Designing a minibinder against a clostridial DUF1934 protein

This site on a DUF1934 domain-containing protein from Clostridia poses a problem of mixed chemistry. Its strands and loops present aromatic and aliphatic side chains among amides and acidic groups, so a binder must cover greasy surface while replacing the hydrogen bonds that polar groups would otherwise make with water.

Target sequence: MKKDVLVRVKGVQTNDLGEKDTIELITPGQLFIRPDSYYILYNETEISGMEGTTTSLKVEPSRVTLNRMGTSTQKQTFEKGVLNQGCYVTPYGTMHISVIPSKVQVDLTDMGGSINLEYELQVGQEKISNNELSIIVTSH

Starting binder, 71 residues: GVEEEARGVWREFEPAIREAVRKSRFQINELFYILVFRKYGLDPDDPEDLRRTKRIARALRRLYRRAKREQ

Folding the sequences together gives this model.
């Protein structure tokens, strides 16, 4: 089952000096309803700096899998307390990125809801940032 | 020093950095790391290269923030 939805995405990166970068976008998307999961699909815009990228979120009760395809390519799995290595591909190069989430909160139903992720981001053995990603899905 | 190295990254990848200034973007810190690795041939698996990349990326971020304020 598929529903047209509005997707609000807010991302906050805080680097090791406490400096913050915040992006928020609101865009149309789709909510796919499956027996054991939801999928949220939306196109990135110039506001996120990833115009030409489609983002898919596979949402399970305790695990979120992000997949970006297009001008930026990325696959990243988020599970609380679990280190997961993903890959980030840009025209300028590829970088392996590890995330260690402290929060994977899913409050989503067939009518929409929210997803809140908090995670540390690492390259090699170095922490780059602490990240927050908030996704709100509203149906009509 | 790291300031001059950051200016080198800026000059080589100026279209990409200026686009990020104009449009903003997710994952800006990851972009800075990728550009520094690319410019100076640094190895992300080498702890010393990674620490050096971090220092250059901090300087690059300062240039980026100045540019955002001025536009």
């Amino acid at each position: 089952m598929k529903k047209d939805v509005l997707v609000r995405v807010k991302g906050v990166q805080t680097n090791d000096l406490g400096e913050k970068d915040t992006i928020e976008l609101i865009t149309p998307g789709q909510l796919f309803i499956r027996p054991d999961s939801y999928y949220i699909l939306y196109n990135e815009t110039e506001i996120s700096g990833m115009e030409g990228t489609t983002t898919s979120l596979k949402v399970e009760p305790s695990r979120v899998t992000l997949n970006r395809m297009g001008t930026s390519t990325q696959k990243q799995t988020f599970e609380k307390g679990v280190l997961n290595q993903g890959c980030y591909v840009t025209p300028y190069g590829t970088m392996h990125i590890s995330v260690i989430p402290s929060k994977v909160q899913v409050d989503l139903t067939d009518m929409g809801g929210s997803i809140n992720l908090e995670y540390e981001l690492q390259v090699g053995q170095e922490k780059i940032s602490n990240n927050e990603l908030s996704i709100i899905v509203t149906s009509h | 020093g790291v300031e001059e190295e950051a200016r080198g990254v800026w000059r080589e990848f100026e279209p990409a950095i200026r686009e990020a200034v104009r449009k903003s973007r997710f994952q800006i810190n990851e972009l800075f790391y990728i550009l520094v690795f690319r410019k100076y041939g640094l190895d992300p698996d080498d702890p010393e290269d990674l620490r050096r990349t971090k220092r250059i990326a901090r300087a690059l971020r300062r240039l980026y923030r100045r540019a955002k304020r001025e536009q």

All structures and binding outcomes here are computed by a model rather than measured.

In the starting design, helix 1 touches target Y92 and E46, and the following loop sets binder F26 against target I23, S48 and M50. Helix 2 lies along target Q13, Y88, Y92 and M95, while helix 3 offers positive charges to target D16, E19, D21 and E126. Each trial makes substitutions in the best design so far and is judged against it.

Trial 1, K23R+E30R+Y40F, is predicted to be very harmful. The model finds no reliable placement for the binder, leaving only the old contacts as clues. Binder K23 rested on target E46 and binder Y40 had no regular partner, but binder E30 hydrogen-bonded to target Q13 amid Y88, M95 and L121. A longer, oppositely charged arginine plausibly fits poorly there.

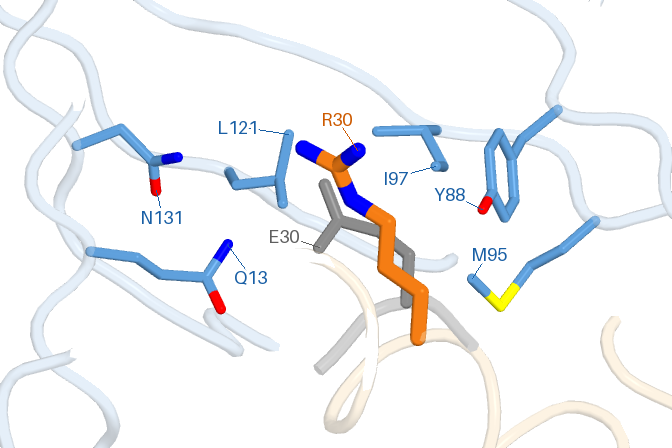
E30R, with the old side chain in gray, the new one in orange, and target residues including Q13, Y88, M95 and L121 in blue. Only one of the repeated predictions is pictured each time, with dashes for its possible hydrogen bonds; a bond that most other predictions lack is treated as absent in the text.

Trial 2, R25L+N29Y+L31V, leaves predicted affinity about the same. Binder position 25 trades a hydrogen bond to target Y88 for nonpolar contact with target V9, L25 and Y42. Binder Y29 reaches target N15, and position 31 stays peripheral. Binder F26, however, loses target I23 and S48, so gains and losses may cancel. The substitutions are not kept.

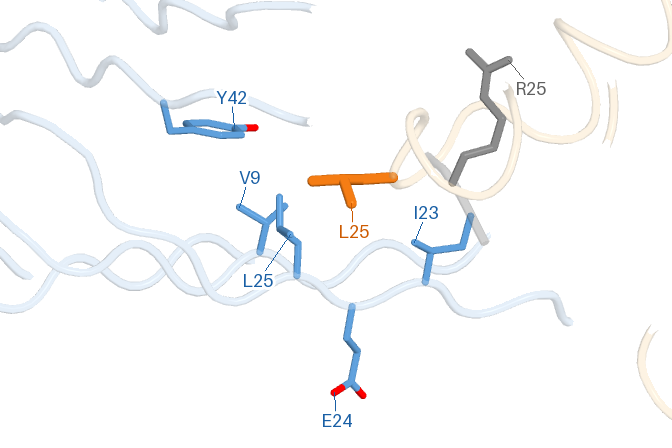
R25L near target V9, L25 and Y42, with the old binder laid onto the new pose.

Trial 3, K23I+Y33I, is predicted to bind more weakly. The isoleucines keep the old partners: target E46 for position 23, and target M95 and I128 for position 33. The cost may lie elsewhere, since binder F26 loses target S48 and M50, including its backbone hydrogen bond to S48.

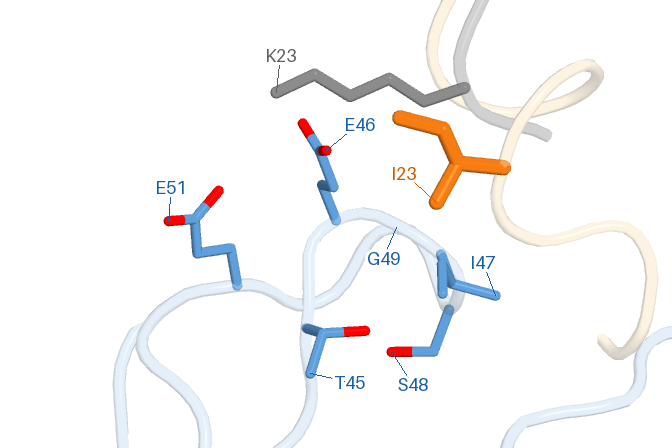
K23I beside target T45, E46 and I47.

With F26H+Q27L+K54R in trial 4, predicted affinity falls. Binder H26 leaves the phenylalanine's largely nonpolar seat to hydrogen-bond with target R68, and binder L27 cannot make glutamine's side-chain hydrogen bonds to target R68 and Q74. Binder R54 retains the salt bridge to target E126 but not D16. Any of these losses could contribute.

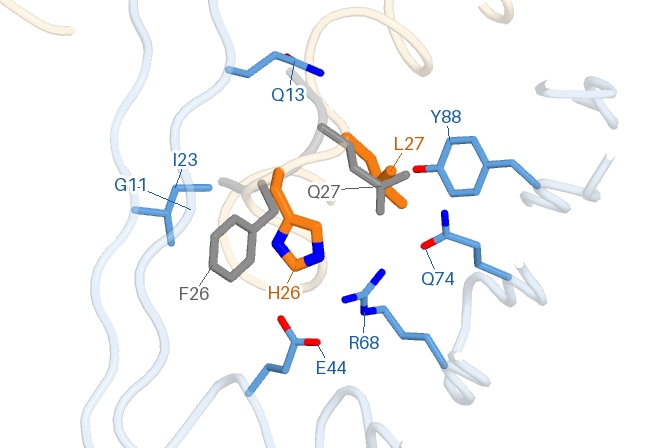
F26H+Q27L among target I23, R68, Q74 and Y88.

In trial 5, F26V+N29T+R38L, predicted affinity falls steeply. The binder shifts, and its small V26 only grazes target I23 and I47. Binder T29 still hydrogen-bonds to target Q13, but binder L38 merely leans on target Y92, whose backbone the arginine had hydrogen-bonded. Losing both the ring and this polar anchor may explain the result.

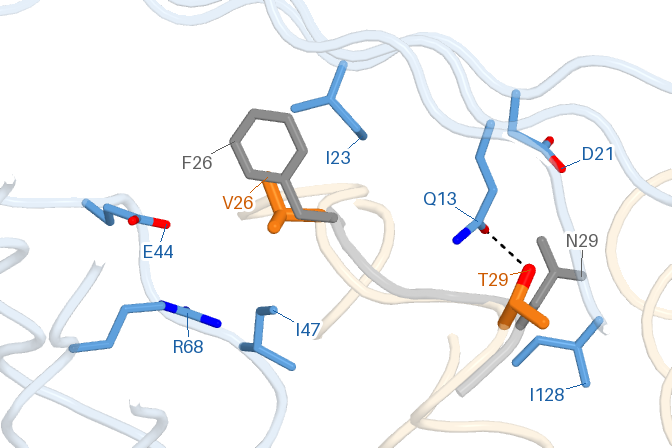
F26V+N29T with target Q13, I23, I47 and I128.

Trial 6, A16W+R25M+I28Y, is predicted to bind far more weakly. Binder W16 contacts target Y92 while binder F13 loses it, suggesting crowding. Binder M25 gives up the hydrogen bond to target Y88, and binder Y28 exchanges a backbone hydrogen bond to target Q13 for a bond to D21. Binder F26 also separates from target S48.

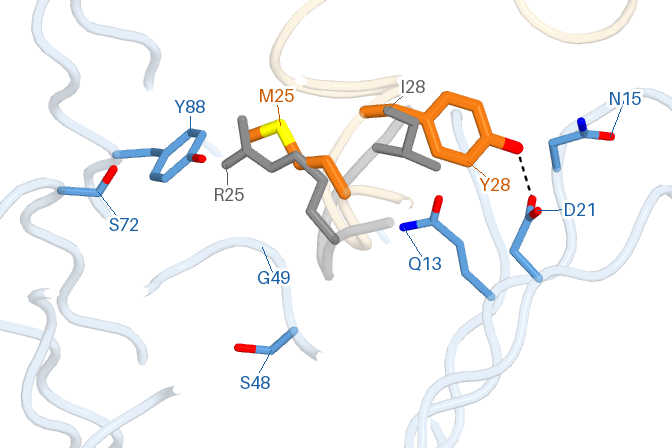
R25M+I28Y with target Q13, D21, G49 and Y88.

The I34R+R61E pair of trial 7 is predicted to be severely harmful. No dependable bound arrangement emerges. Binder I34 had nestled among target Y88, Y92, G93 and M95, where burying a charge should be costly. Binder R61 had formed salt bridges with target E19 and D21, which glutamate would tend to repel. Either substitution could be responsible.

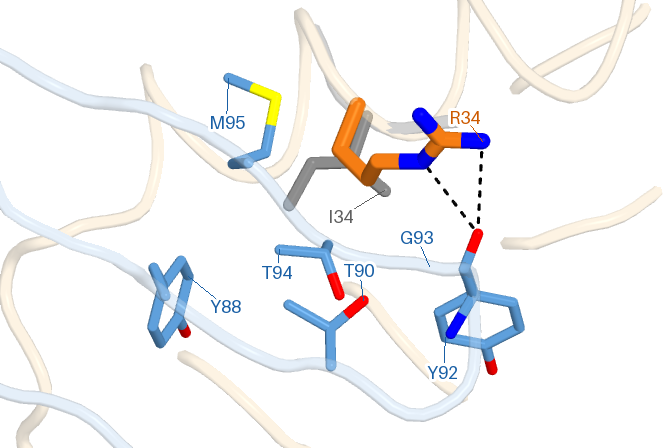
I34R among target Y88, Y92, G93 and M95.

Trial 8, F13L+I34V+L35F, brings a large fall in predicted affinity. Binder L13 no longer reaches target Y92, the shorter binder V34 loses target Y88, and binder F35 stays on Y92. Binder F26 again loses target S48. All the substitutions preserve hydrophobicity, so shape probably matters around these tyrosines too.

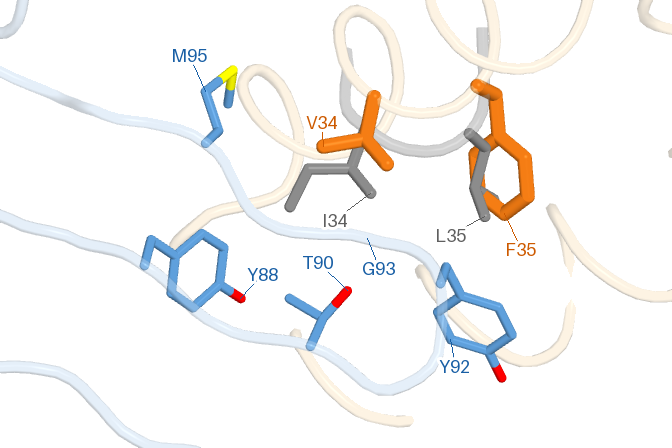
I34V+L35F beside target Y88, Y92 and M95.

Trial 9, F26H+R38V+R58K, is predicted to be harmful. Binder H26 keeps the backbone bond to target S48 but loses target V9 and G11. Binder V38 cannot supply arginine's hydrogen bond to the target Y92 backbone. Since binder K58 preserves the salt bridge with target D16, positions 26 and 38 are the likelier causes.

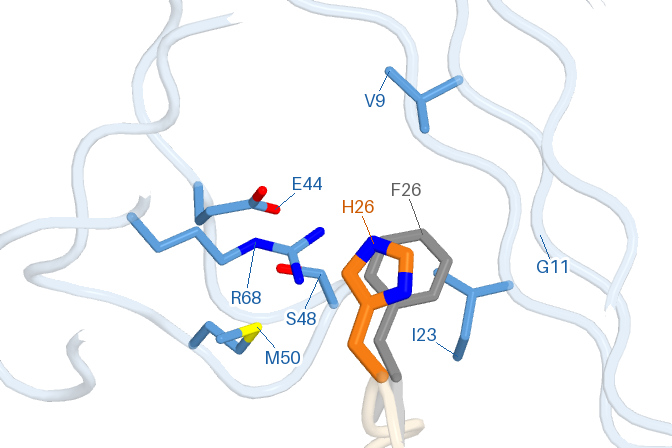
F26H with target V9, G11, I23, S48 and M50.

With A16V+K54R in trial 10, predicted affinity rises. Binder V16 offers target Y92 more nonpolar surface than alanine, without tryptophan's bulk. Binder R54 loses a hydrogen bond to the target K127 backbone, but now lies against target D16 and E126 while keeping those salt bridges. Either substitution could help, and both are carried forward in the best design so far.

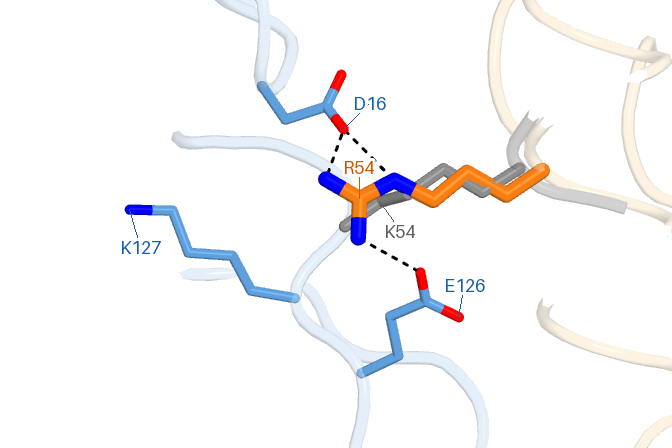
K54R with target D16, E126 and K127.

Trial 11, Q27L+I34L, is predicted to bind more weakly. Binder L27 still touches target Y88 but forfeits the hydrogen bonds to target R68 and Q74. Binder L34 trades target Y92 for T90 and T94, while binder R25 and R38 lose their hydrogen bonds to the target tyrosines. Moving a side-chain branch may thus disturb its neighbours, though its effect is not isolated.

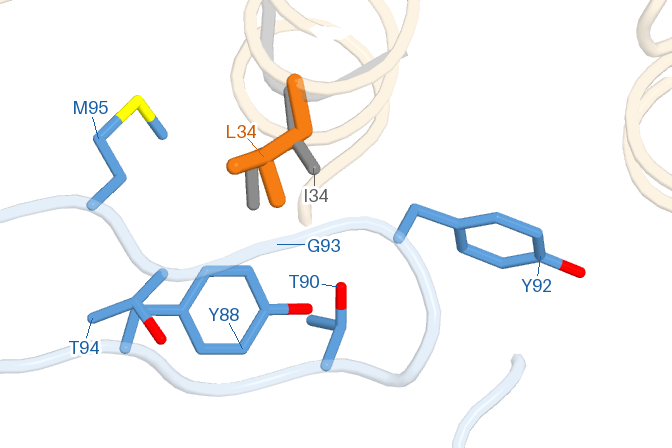
I34L among target Y88, T90, Y92, T94 and M95.

For trial 12, S24W+I28L, the prediction is much weaker binding. Binder S24 sat just within reach of target I23 and E46 through G49, whereas tryptophan finds no lasting partner. Binder L28 makes a backbone hydrogen bond to target Q13 but leaves D21. The binder shifts and its R25 loses target G49 and Y88, perhaps because the loop cannot accommodate so large a ring.

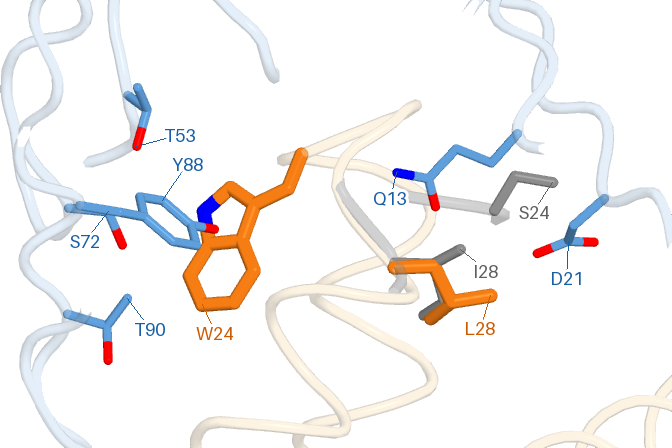
S24W+I28L with target Q13, D21 and Y88, with the old binder laid onto the new pose.

Trial 13, V16L+N29I+F37V, is predicted to be harmless, with no clear gain, and is not kept. Binder L16 stays on target Y92. Binder I29 hydrogen-bonds to target Q13 through its backbone and spreads over target Q13, N15 and I128. Possibly offsetting this, binder V37 hardly reaches target M95, and binder E30 and Y33 lose that methionine.

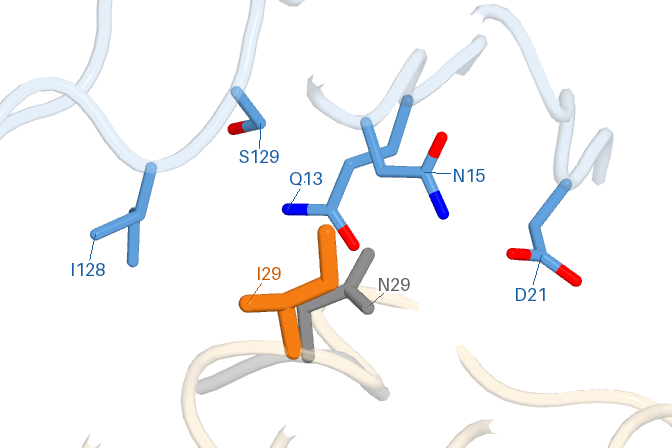
N29I with target Q13, N15 and I128.

Trial 14, F26H+E30R, sends predicted affinity sharply down. The model cannot place the binder with confidence. Histidine at 26 allowed a defined complex in trials 4 and 9, whereas neither design containing E30R has one. This implicates binder position 30, whose glutamate had fitted against target Q13, Y88, M95, I97 and L121.

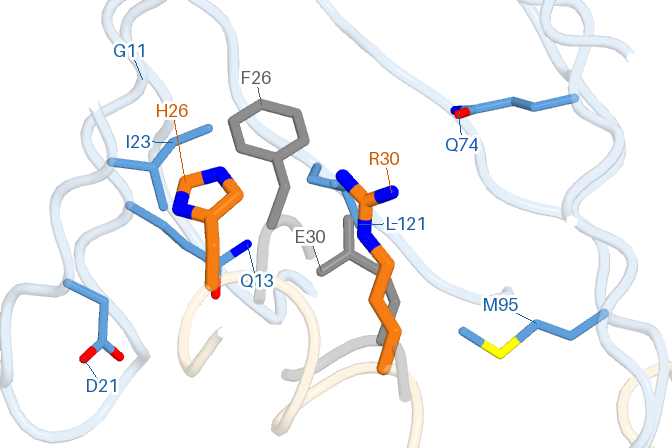
F26H+E30R with target Q13, I23, M95 and L121.

In trial 15, L31F+R54K, predicted affinity is essentially unchanged, and neither substitution is retained. Binder F31 makes fuller contact with target Y92, while binder K54 keeps the salt bridges to target D16 and E126. Either positive residue seems adequate at 54. That hints that A16V mattered more in trial 10, although F31 could be masking a loss.

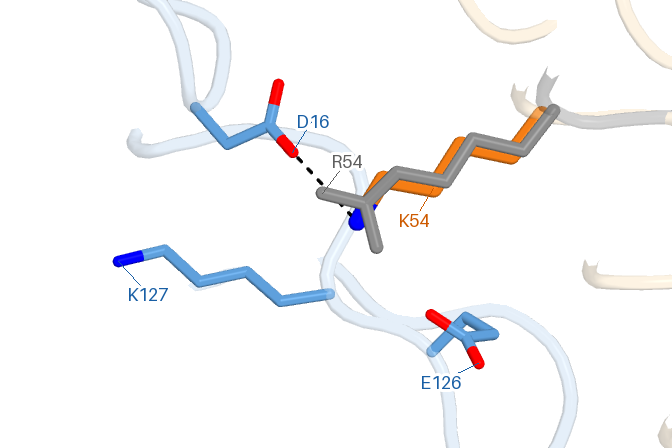
R54K with target D16, E126 and K127.

Trial 16, V16L+N29I+F37A, is predicted to bind more tightly and becomes the best design so far. Binder L16 and I29 make the same contacts as in trial 13, which differs only at position 37, so alanine is favored over valine here. Binder A37 has no persistent target contact, suggesting an indirect benefit: binder E30 and Y33 now keep target M95, and binder R61 gains target D16 and L17 while losing D21.

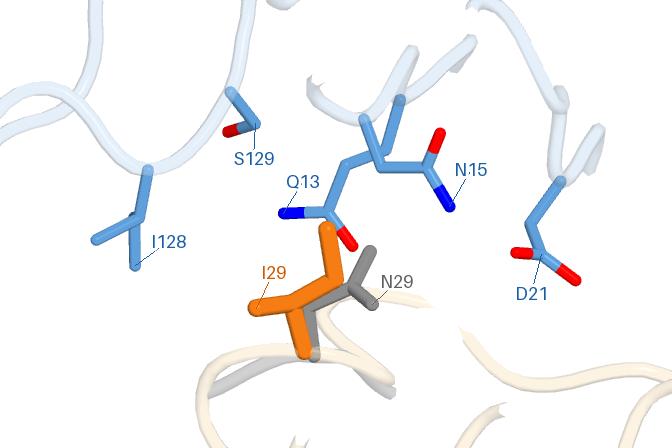
N29I beside target Q13, N15, I128 and S129.

Trial 17, S24G+F26H+Q27L, is predicted to bind about as tightly and is not adopted. Binder G24 and L27 lose steady contact with the target, while binder H26 settles on target D21 and I23. The binder shifts, bringing its I28 onto target Y88 and its L50 onto target E126. A more flexible glycine loop may permit a compensating arrangement, but the contacts do not fully explain this tolerance.

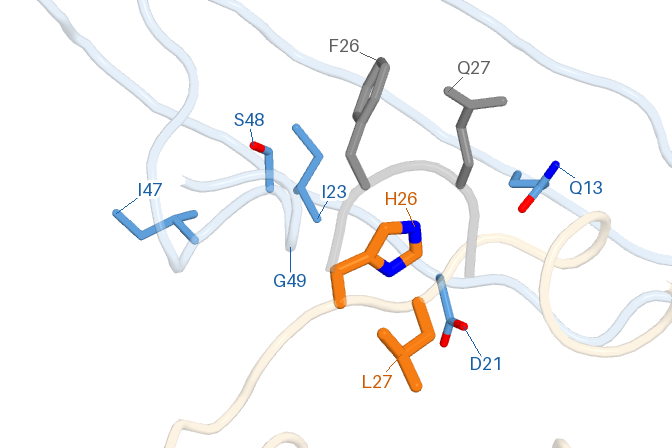
F26H+Q27L near target D21, I23 and S48, with the old binder laid onto the new pose.

The overall best design comes from trial 16. It carries A16L+N29I+F37A+K54R relative to the start and is predicted to bind far more tightly, with a confidently modelled interface.

Final sequence: GVEEEARGVWREFEPLIREAVRKSRFQIIELFYILVARKYGLDPDDPEDLRRTRRIARALRRLYRRAKREQ

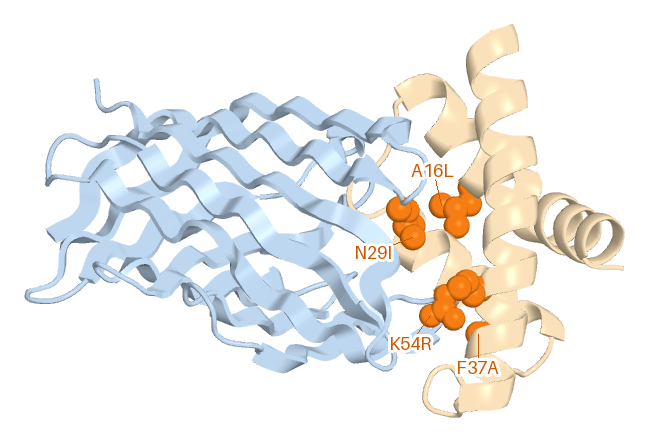
The whole final complex, with the target in pale blue, the binder in pale orange, and the side chains that differ from the start as orange spheres.

Because substitutions were made in groups, most preferences at single positions are inferences. The predictions favor a closely fitted helix 2, with glutamate at binder position 30 hydrogen-bonding to target Q13, isoleucine at 34 among target Y88, Y92 and M95, and tyrosine at 33 on target M95 and I128. Around target Y92 they favor binder F13 and L35, a medium aliphatic residue at 16, and arginine at 38 to reach the backbone. Isoleucine suits binder position 29 when accompanied by alanine rather than valine at 37.

In the binder's loop, F26 covers target I23, S48 and M50, and Q27 hydrogen-bonds to target R68 and Q74. Designs replacing either have lower predicted affinity, except for the shifted one with glycine at 24. On helix 3, the predictions favor positive side chains at binder positions 54, 58, 61 and 65 facing the target's acidic groups. They argue against arginine at binder position 30 or 34, even conservative replacements at 34, an acid at 61, and tryptophan at 16 or 24.